Side-chain replacements in a nanobody modelled against an Akkermansia MORN repeat protein

The target was a MORN repeat protein from Akkermansia: MNENKIIITEDGKKINLSNLEHEFGSYELDGKTYYATGQMECTCRVFPGSYADKYEDGSYMEEWSAPGYDAEGNKVEIFMLFEQMTGEEIEGENLNWSQAPSRVEVR

The starting nanobody, numbered sequentially along its chain, was: QLQLVESGGGLVQAGGSMRLSCAASGSSYIGGMGWHRQAPGKQRELVAAISNLRTYYDDSVKGRFTISRDNTKNTVYLQMNSLKVEDTAVYYCARLDYETGEPDYWGQGTQVTVSS

The predicted pose of the binder on its target:
Amino acid sequence: MNENKIIITEDGKKINLSNLEHEFGSYELDGKTYYATGQMECTCRVFPGSYADKYEDGSYMEEWSAPGYDAEGNKVEIFMLFEQMTGEEIEGENLNWSQAPSRVEVR
Amino acid sequence: QLQLVESGGGLVQAGGSMRLSCAASGSSYIGGMGWHRQAPGKQRELVAAISNLRTYYDDSVKGRFTISRDNTKNTVYLQMNSLKVEDTAVYYCARLDYETGEPDYWGQGTQVTVSS
């Protein structure tokens, strides 16, 4: 079942959100939906992760992002975090892409 | 908005077992979660934590408590075995801020009382 969700972006572009969702997916955070306009790519920013001083085995969080729009046509950057272990890193194709974004920034 | 709801607390005899649950809702990121406890007159302390790849236990509960996660239910569990009177406390679950490693969202707490 296909639904067209056509909006006008803040920069005046006519965008079909259903086409974006089909091609690049959609992401939900805090009750809002965001539509990527490209593939998620590693920003290669890393963070020490949750309770990093307790996990003394080289665990870290690796950041990925994609550009996108919210449902109202505002430009955003969509960020995801993936836990990694030094020396046992998980390849991008094997990461758990079903988790929620860590944050979304309005651009 | 992220909501964390603890359940499963109550009264139990020393040596007994109890399982706590922390249900998360609200579509927020939940990479890391922790269980903390606060006994009367004491500061809140970390008991156990779980991330996607790791678990942590305070020395006082190692071998007796087990933290686990069911991502299909968005729920974190704390299985408490061989309970001692000193385990009596209000138990809180928390989401952990990935940048600081400190809790930024807390549940309401659930009372665990261990009687001798």

All structures and binding outcomes were computed rather than measured.

The first variant, S51R in CDR2, was predicted to bind worse. The serine had hydrogen-bonded to target E83, whereas the arginine variant could not be placed reliably, so its contacts were unknown. The starting nanobody remained the working design.

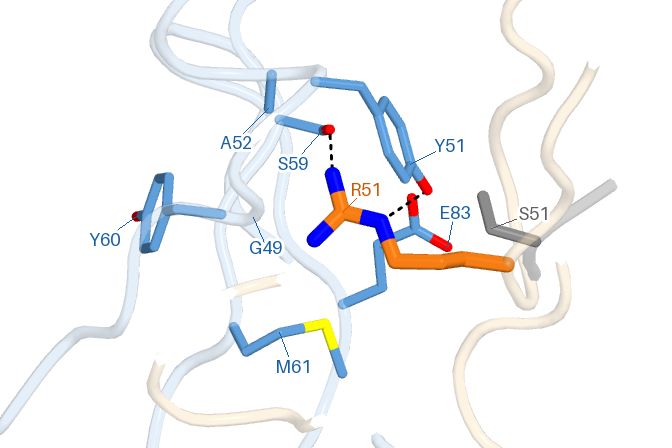
Binder S51R near target Y51, S59 and E83, with the old side chain gray, the new one orange and target residues blue. Dashes in these pictures mark polar contacts in a single prediction; the description keeps to bonds found in a majority of the models.

When Y98F was introduced in CDR3, predicted binding did not change. Both rings packed against target F47 and L81, suggesting that the hydroxyl mattered little at this stage. Tyrosine was retained.

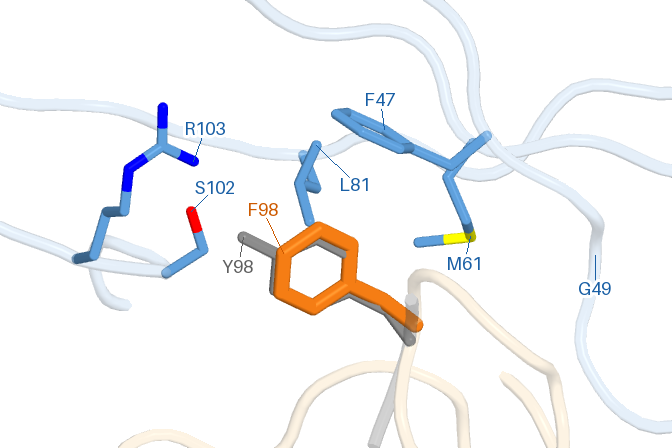
Binder Y98F near target F47, L81 and R103.

With L96P in CDR3, predicted binding went up. Proline kept leucine's packing against target S50 and Y51, while binder H36 gained packing on Y51 and binder S28 lost a hydrogen bond to target D30. Proline restricts the backbone and may have steadied the loop base beside the target tyrosine. It entered the working design.

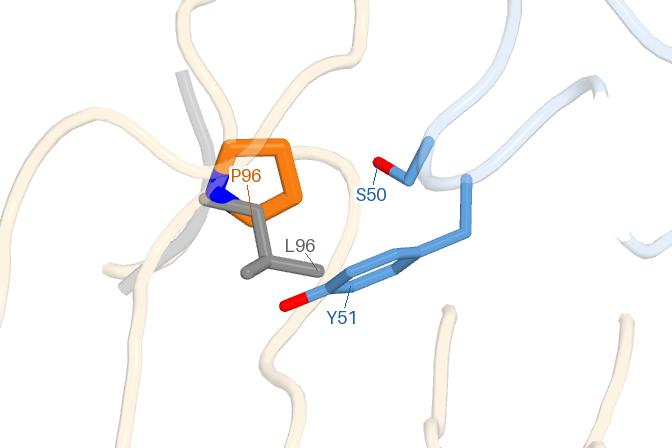
Binder L96P near target S50 and Y51.

G32A in CDR1 was predicted to make no difference. Either residue only grazed target S50. Elsewhere, binder Y56 gained a backbone hydrogen bond to target Y55, and binder R54 lost its packing on target M85. Glycine was retained.

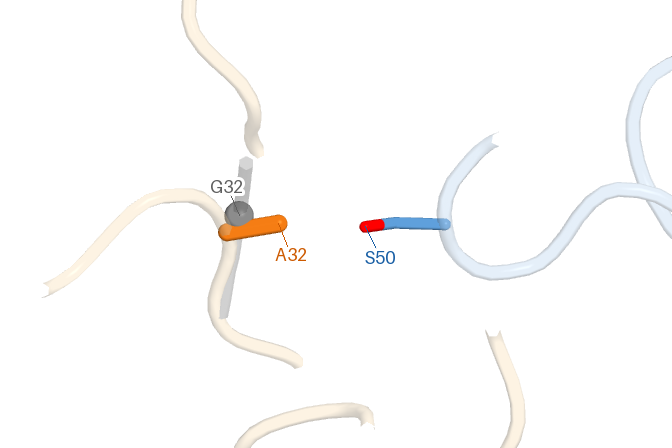
Binder G32A near target S50.

Introducing A49V in CDR2 brought no change in computed binding. Valine kept alanine's contact with target Y51 and also reached Y55, and binder I30 gained packing on target S102. The extra contact gave no evident benefit, and the replacement was not adopted.

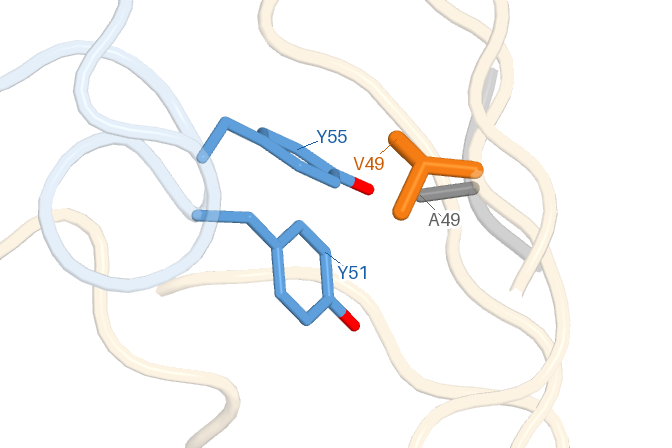
Binder A49V near target Y51 and Y55.

With S27K in CDR1, predicted binding stayed level. Serine had only brushed target L29 and D30, whereas lysine packed against target E28 and formed a salt bridge with it. Such pairs often gain little because both charges are already well hydrated, which may have applied here. Serine was retained.

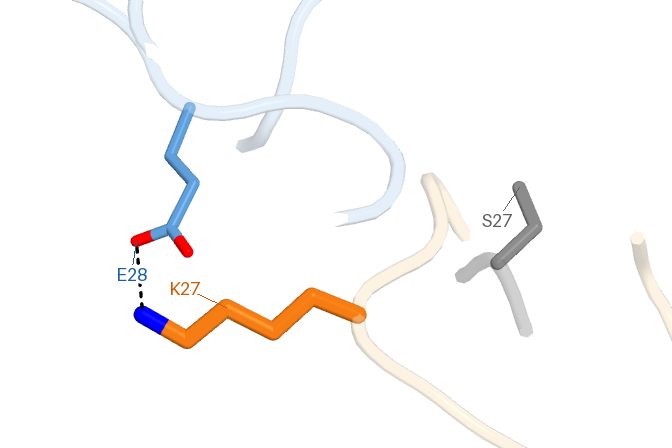
Binder S27K near target E28, with the old binder laid onto the new pose.

The CDR1 pair G26K and G34F was predicted to bind far worse. The glycines had lightly touched target D30 and Y51, respectively, and the variant yielded no dependable model of the complex. Either larger side chain might have disturbed the loop, but their effects could not be separated. Both were discarded.

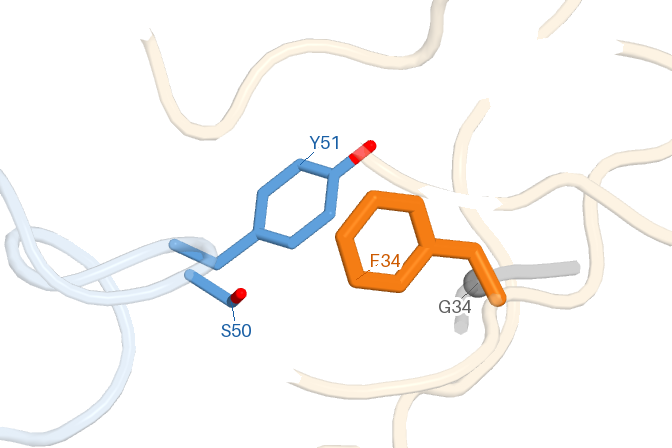
Binder G34F near target S50 and Y51.

When S51R was introduced again, now alongside P96, predicted binding was impaired. In place of serine's hydrogen bond to target E83, arginine formed salt bridges with target D57 and E83, packed on S50 and E83, and hydrogen-bonded to S59 and the S50 backbone. These contacts did not explain the loss, although both arginine results were consistent with a site suited to a small side chain. Serine stayed.

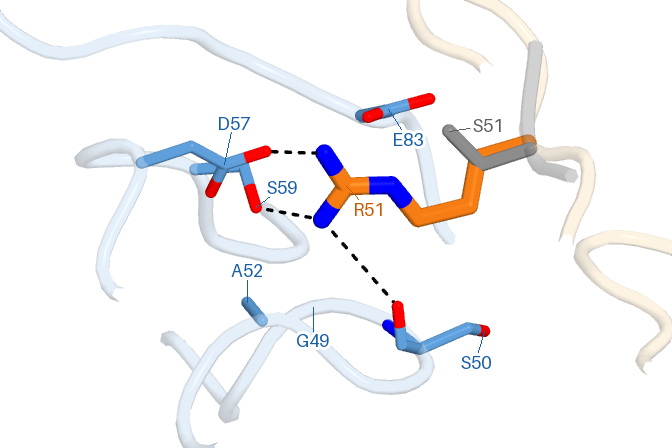
Binder S51R near target S50, D57, S59 and E83.

With N52Q and Y56H together in CDR2, predicted binding rose. Glutamine kept asparagine's backbone hydrogen bond to target E83, added hydrogen bonds to target Q99 and the backbone of L81 and E83, and packed on F82 and E83. Histidine preserved tyrosine's packing on target K54 and Y55 and added a hydrogen bond to the K54 backbone. Binder L53 also reached target I90, and binder Y98 hydrogen-bonded to target R103. The longer amide plausibly reached the target strand more easily, but neither replacement was tested alone. Both joined the working design.

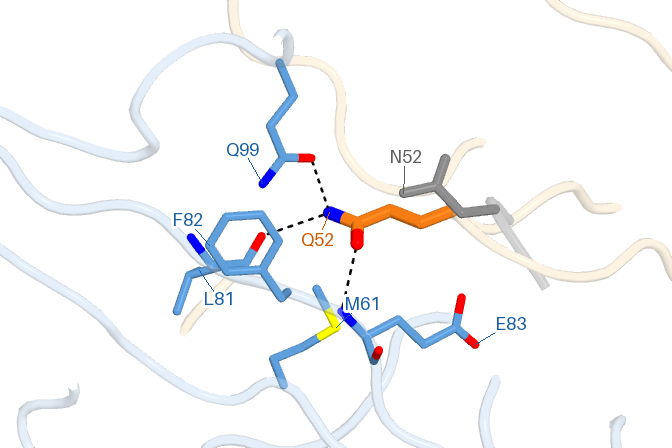
Binder N52Q near target L81, F82, E83 and Q99.

The CDR1 pair Y29F and G31F was predicted to bind worse. Position 29 lost its packing on target P101 and S102, while position 31, previously without steady contact, packed on target L81 and S102. Binder G101 gained a backbone hydrogen bond with target Y51, and binder L53 lost its packing on target I90. The new ring at 31 may have displaced the one at 29. Neither replacement was kept.

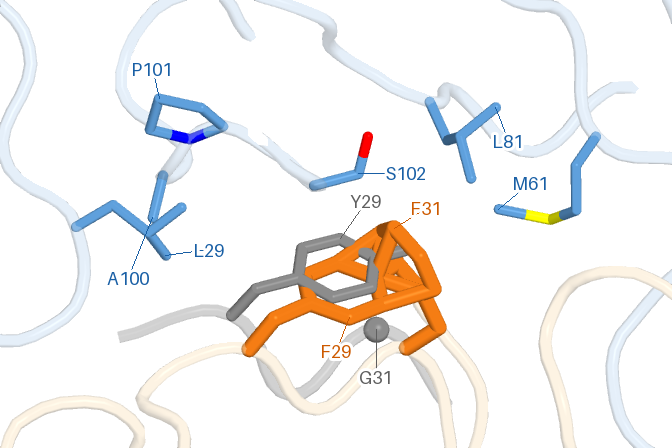
Binder Y29F and G31F near target L81, P101 and S102.

When I30F was introduced in CDR1, predicted binding improved. Isoleucine had made no consistent contact, and phenylalanine only skimmed target Q99, so direct contacts did not account for the gain. An effect on loop shape was possible. F30 was carried forward.

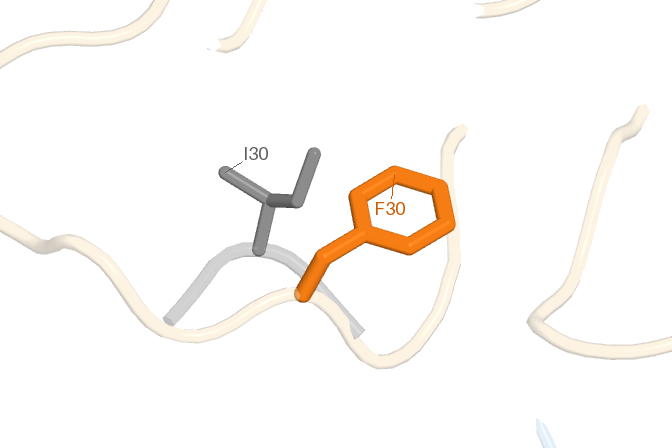
Binder I30F, with no target residue close enough to be drawn.

With S28K and M33Y in CDR1, predicted binding went down. In the working design, S28 by then hydrogen-bonded to target D30 through both backbone and side chain; lysine lost these bonds and merely grazed target A100. Position 33 stayed in marginal contact with target Y51. New backbone hydrogen bonds from binder S27 and G31 to target D30 and S50, respectively, and packing of binder Q52 on target F82 apparently did not compensate. The pair was dropped.

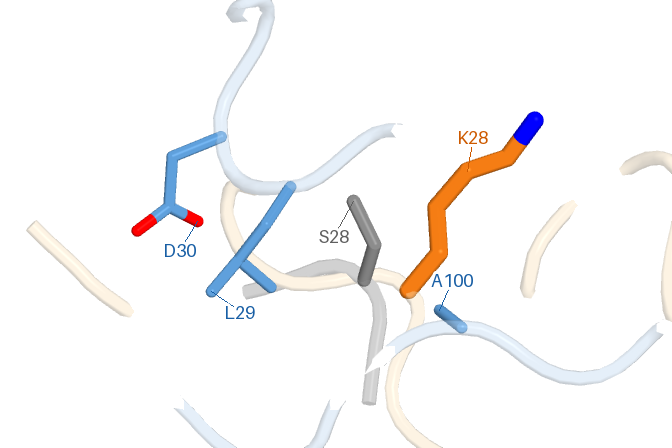
Binder S28K near target L29, D30 and A100.

G26H in CDR1 combined with R54V in CDR2 was predicted to bind worse. Histidine packed on target D30, which glycine had hardly reached, and binder G34 gained a backbone hydrogen bond to target Y51. Valine kept arginine's packing on target Y55 but lost the M85 contact, the D57 salt bridge and the hydrogen bond to the G58 backbone. Removing the long, charged side chain was the likelier cause, though it was not isolated. Neither replacement was adopted.

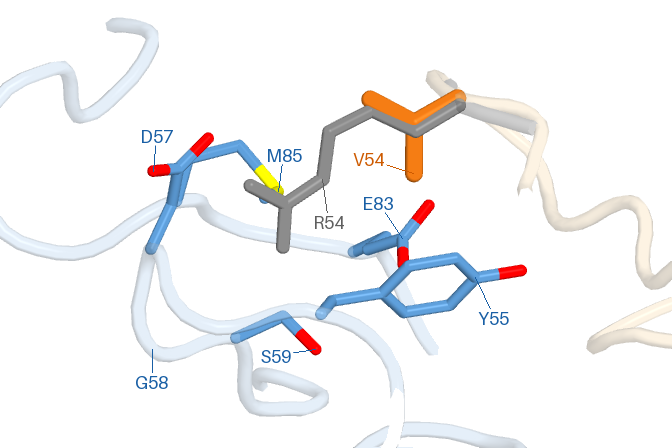
Binder R54V near target Y55, D57, G58 and M85.

Introducing S28M alone impaired predicted binding. Methionine lost serine's hydrogen bonds to target D30 and lay loosely against target L29, D30 and A100, although binder S27 gained a backbone bond to D30. This suggested that the same loss had contributed to the S28K and M33Y result. Serine was retained.

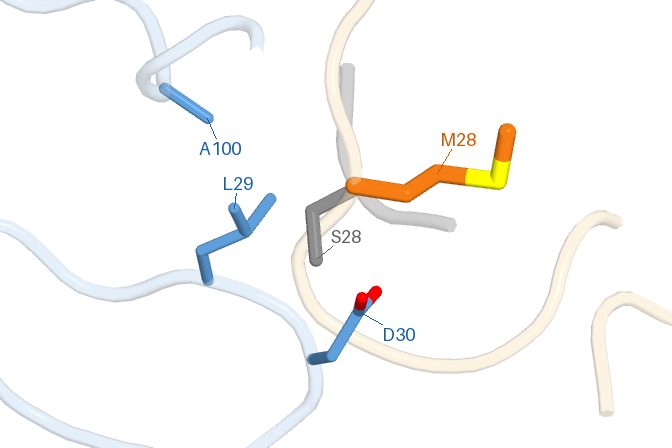
Binder S28M near target L29, D30 and A100.

With I50Y in CDR2, predicted binding fell sharply. Isoleucine had scarcely touched target S50, and tyrosine made no stable contact. Binder Y29, H36 and Y98 lost packing on target P101, Y51 and F47, respectively, while binder Q52 gained contact with target F82, and binder G101 and P103 with target Y51. Such scattered changes suggested that the bulky ring had rearranged the binding surface. It was discarded.

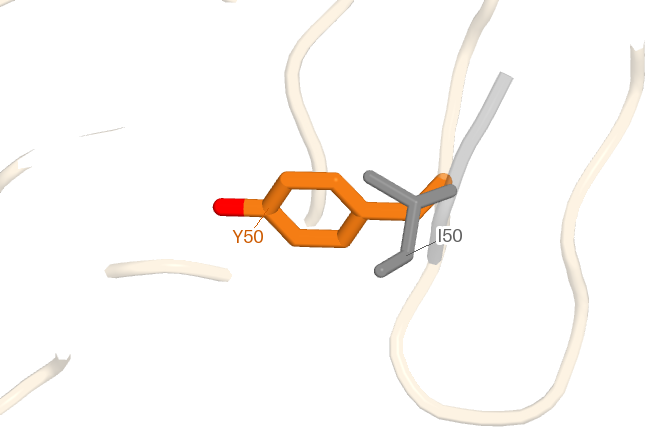
Binder I50Y, with no target residue near enough to be shown.

Y29Q in CDR1 was predicted to bind worse. Tyrosine had packed across target L81, P101 and S102, whereas glutamine reached only S102. A flexible polar amide probably covered the nonpolar leucine and proline less well than a ring. Tyrosine stayed.

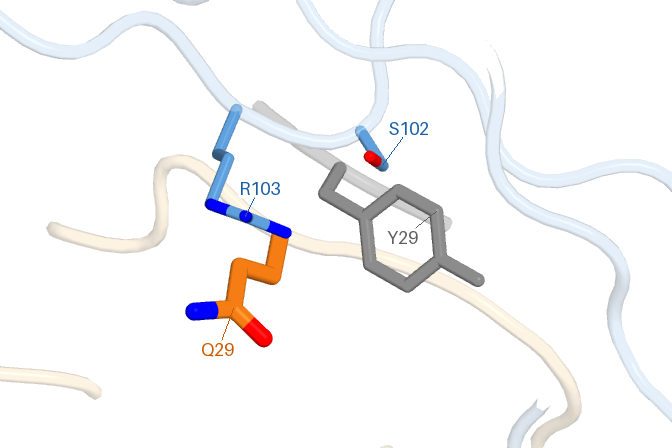
Binder Y29Q near target S102 and R103, with the old binder laid onto the new pose.

When E99T was introduced in CDR3, computed binding was unchanged. Both residues packed against target F47, suggesting that this contact did not need a negative charge. Glutamate was retained.

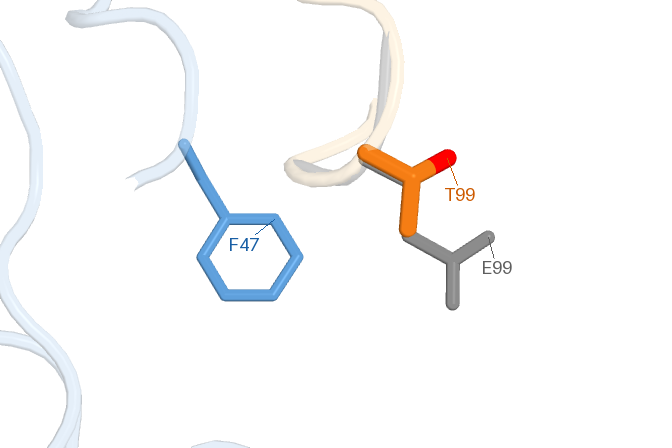
Binder E99T near target F47.

With S28T, predicted binding held steady. Threonine preserved serine's hydrogen bonds to target D30, unlike lysine and methionine, which pointed to a preference for a small hydroxyl side chain. The working design kept serine.

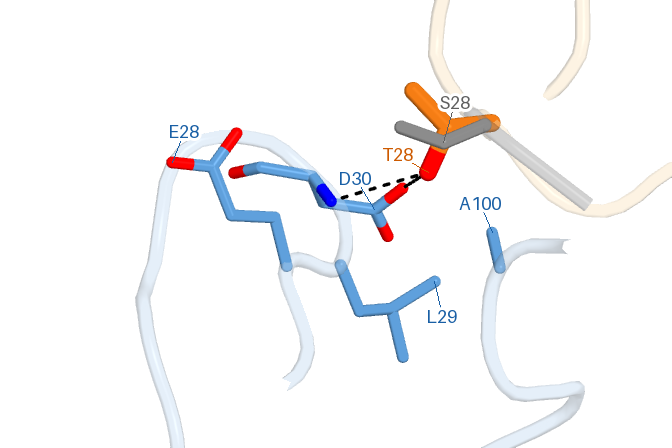
Binder S28T near target L29, D30 and A100.

The best design overall carried I30F, N52Q, Y56H and L96P. It was predicted to bind far better than the starting nanobody, and its interface was modelled with moderate confidence. Its sequence was: QLQLVESGGGLVQAGGSMRLSCAASGSSYFGGMGWHRQAPGKQRELVAAISQLRTHYDDSVKGRFTISRDNTKNTVYLQMNSLKVEDTAVYYCARPDYETGEPDYWGQGTQVTVSS

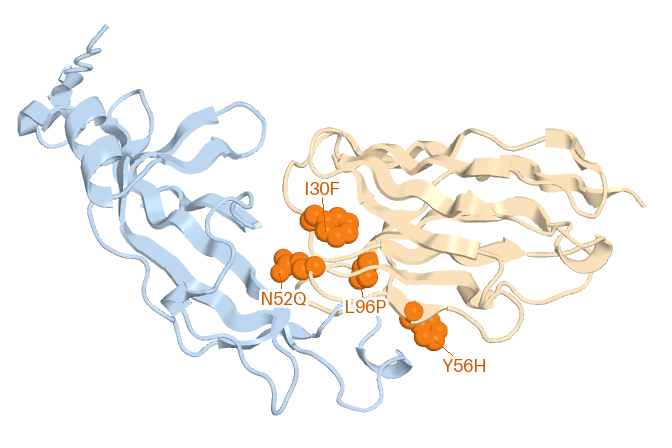
The final complex, with the target pale blue, the binder pale orange and the side chains that differ from the start as orange spheres.

Taken together, the predictions favored a binder that met the target's acidic residues with well-fitted polar groups: serine or threonine at position 28 for target D30, serine at 51 for target E83, and probably arginine at 54 for target D57. Glutamine at 52, along target L81 to E83, and histidine at 56, against target K54 and Y55, were favored as a pair. Aromatic rings suited binder position 29, over target L81 and P101, and position 98, over target F47 and L81. Target Y51 was surrounded by binder H36, L46, A49 and P96, with proline preferred to leucine at 96. Phenylalanine was favored at binder position 30 despite little direct contact, while positions 27, 32, 49 and 99 tolerated the replacements tried.

The predictions disfavored arginine at binder position 51, long side chains at 28, glutamine at 29 and especially tyrosine at 50. They also disfavored the pairs Y29F with G31F, G26H with R54V and, strongly, G26K with G34F. Added contacts alone did not ensure better predicted binding, and residues that hardly met the target were not always free to change.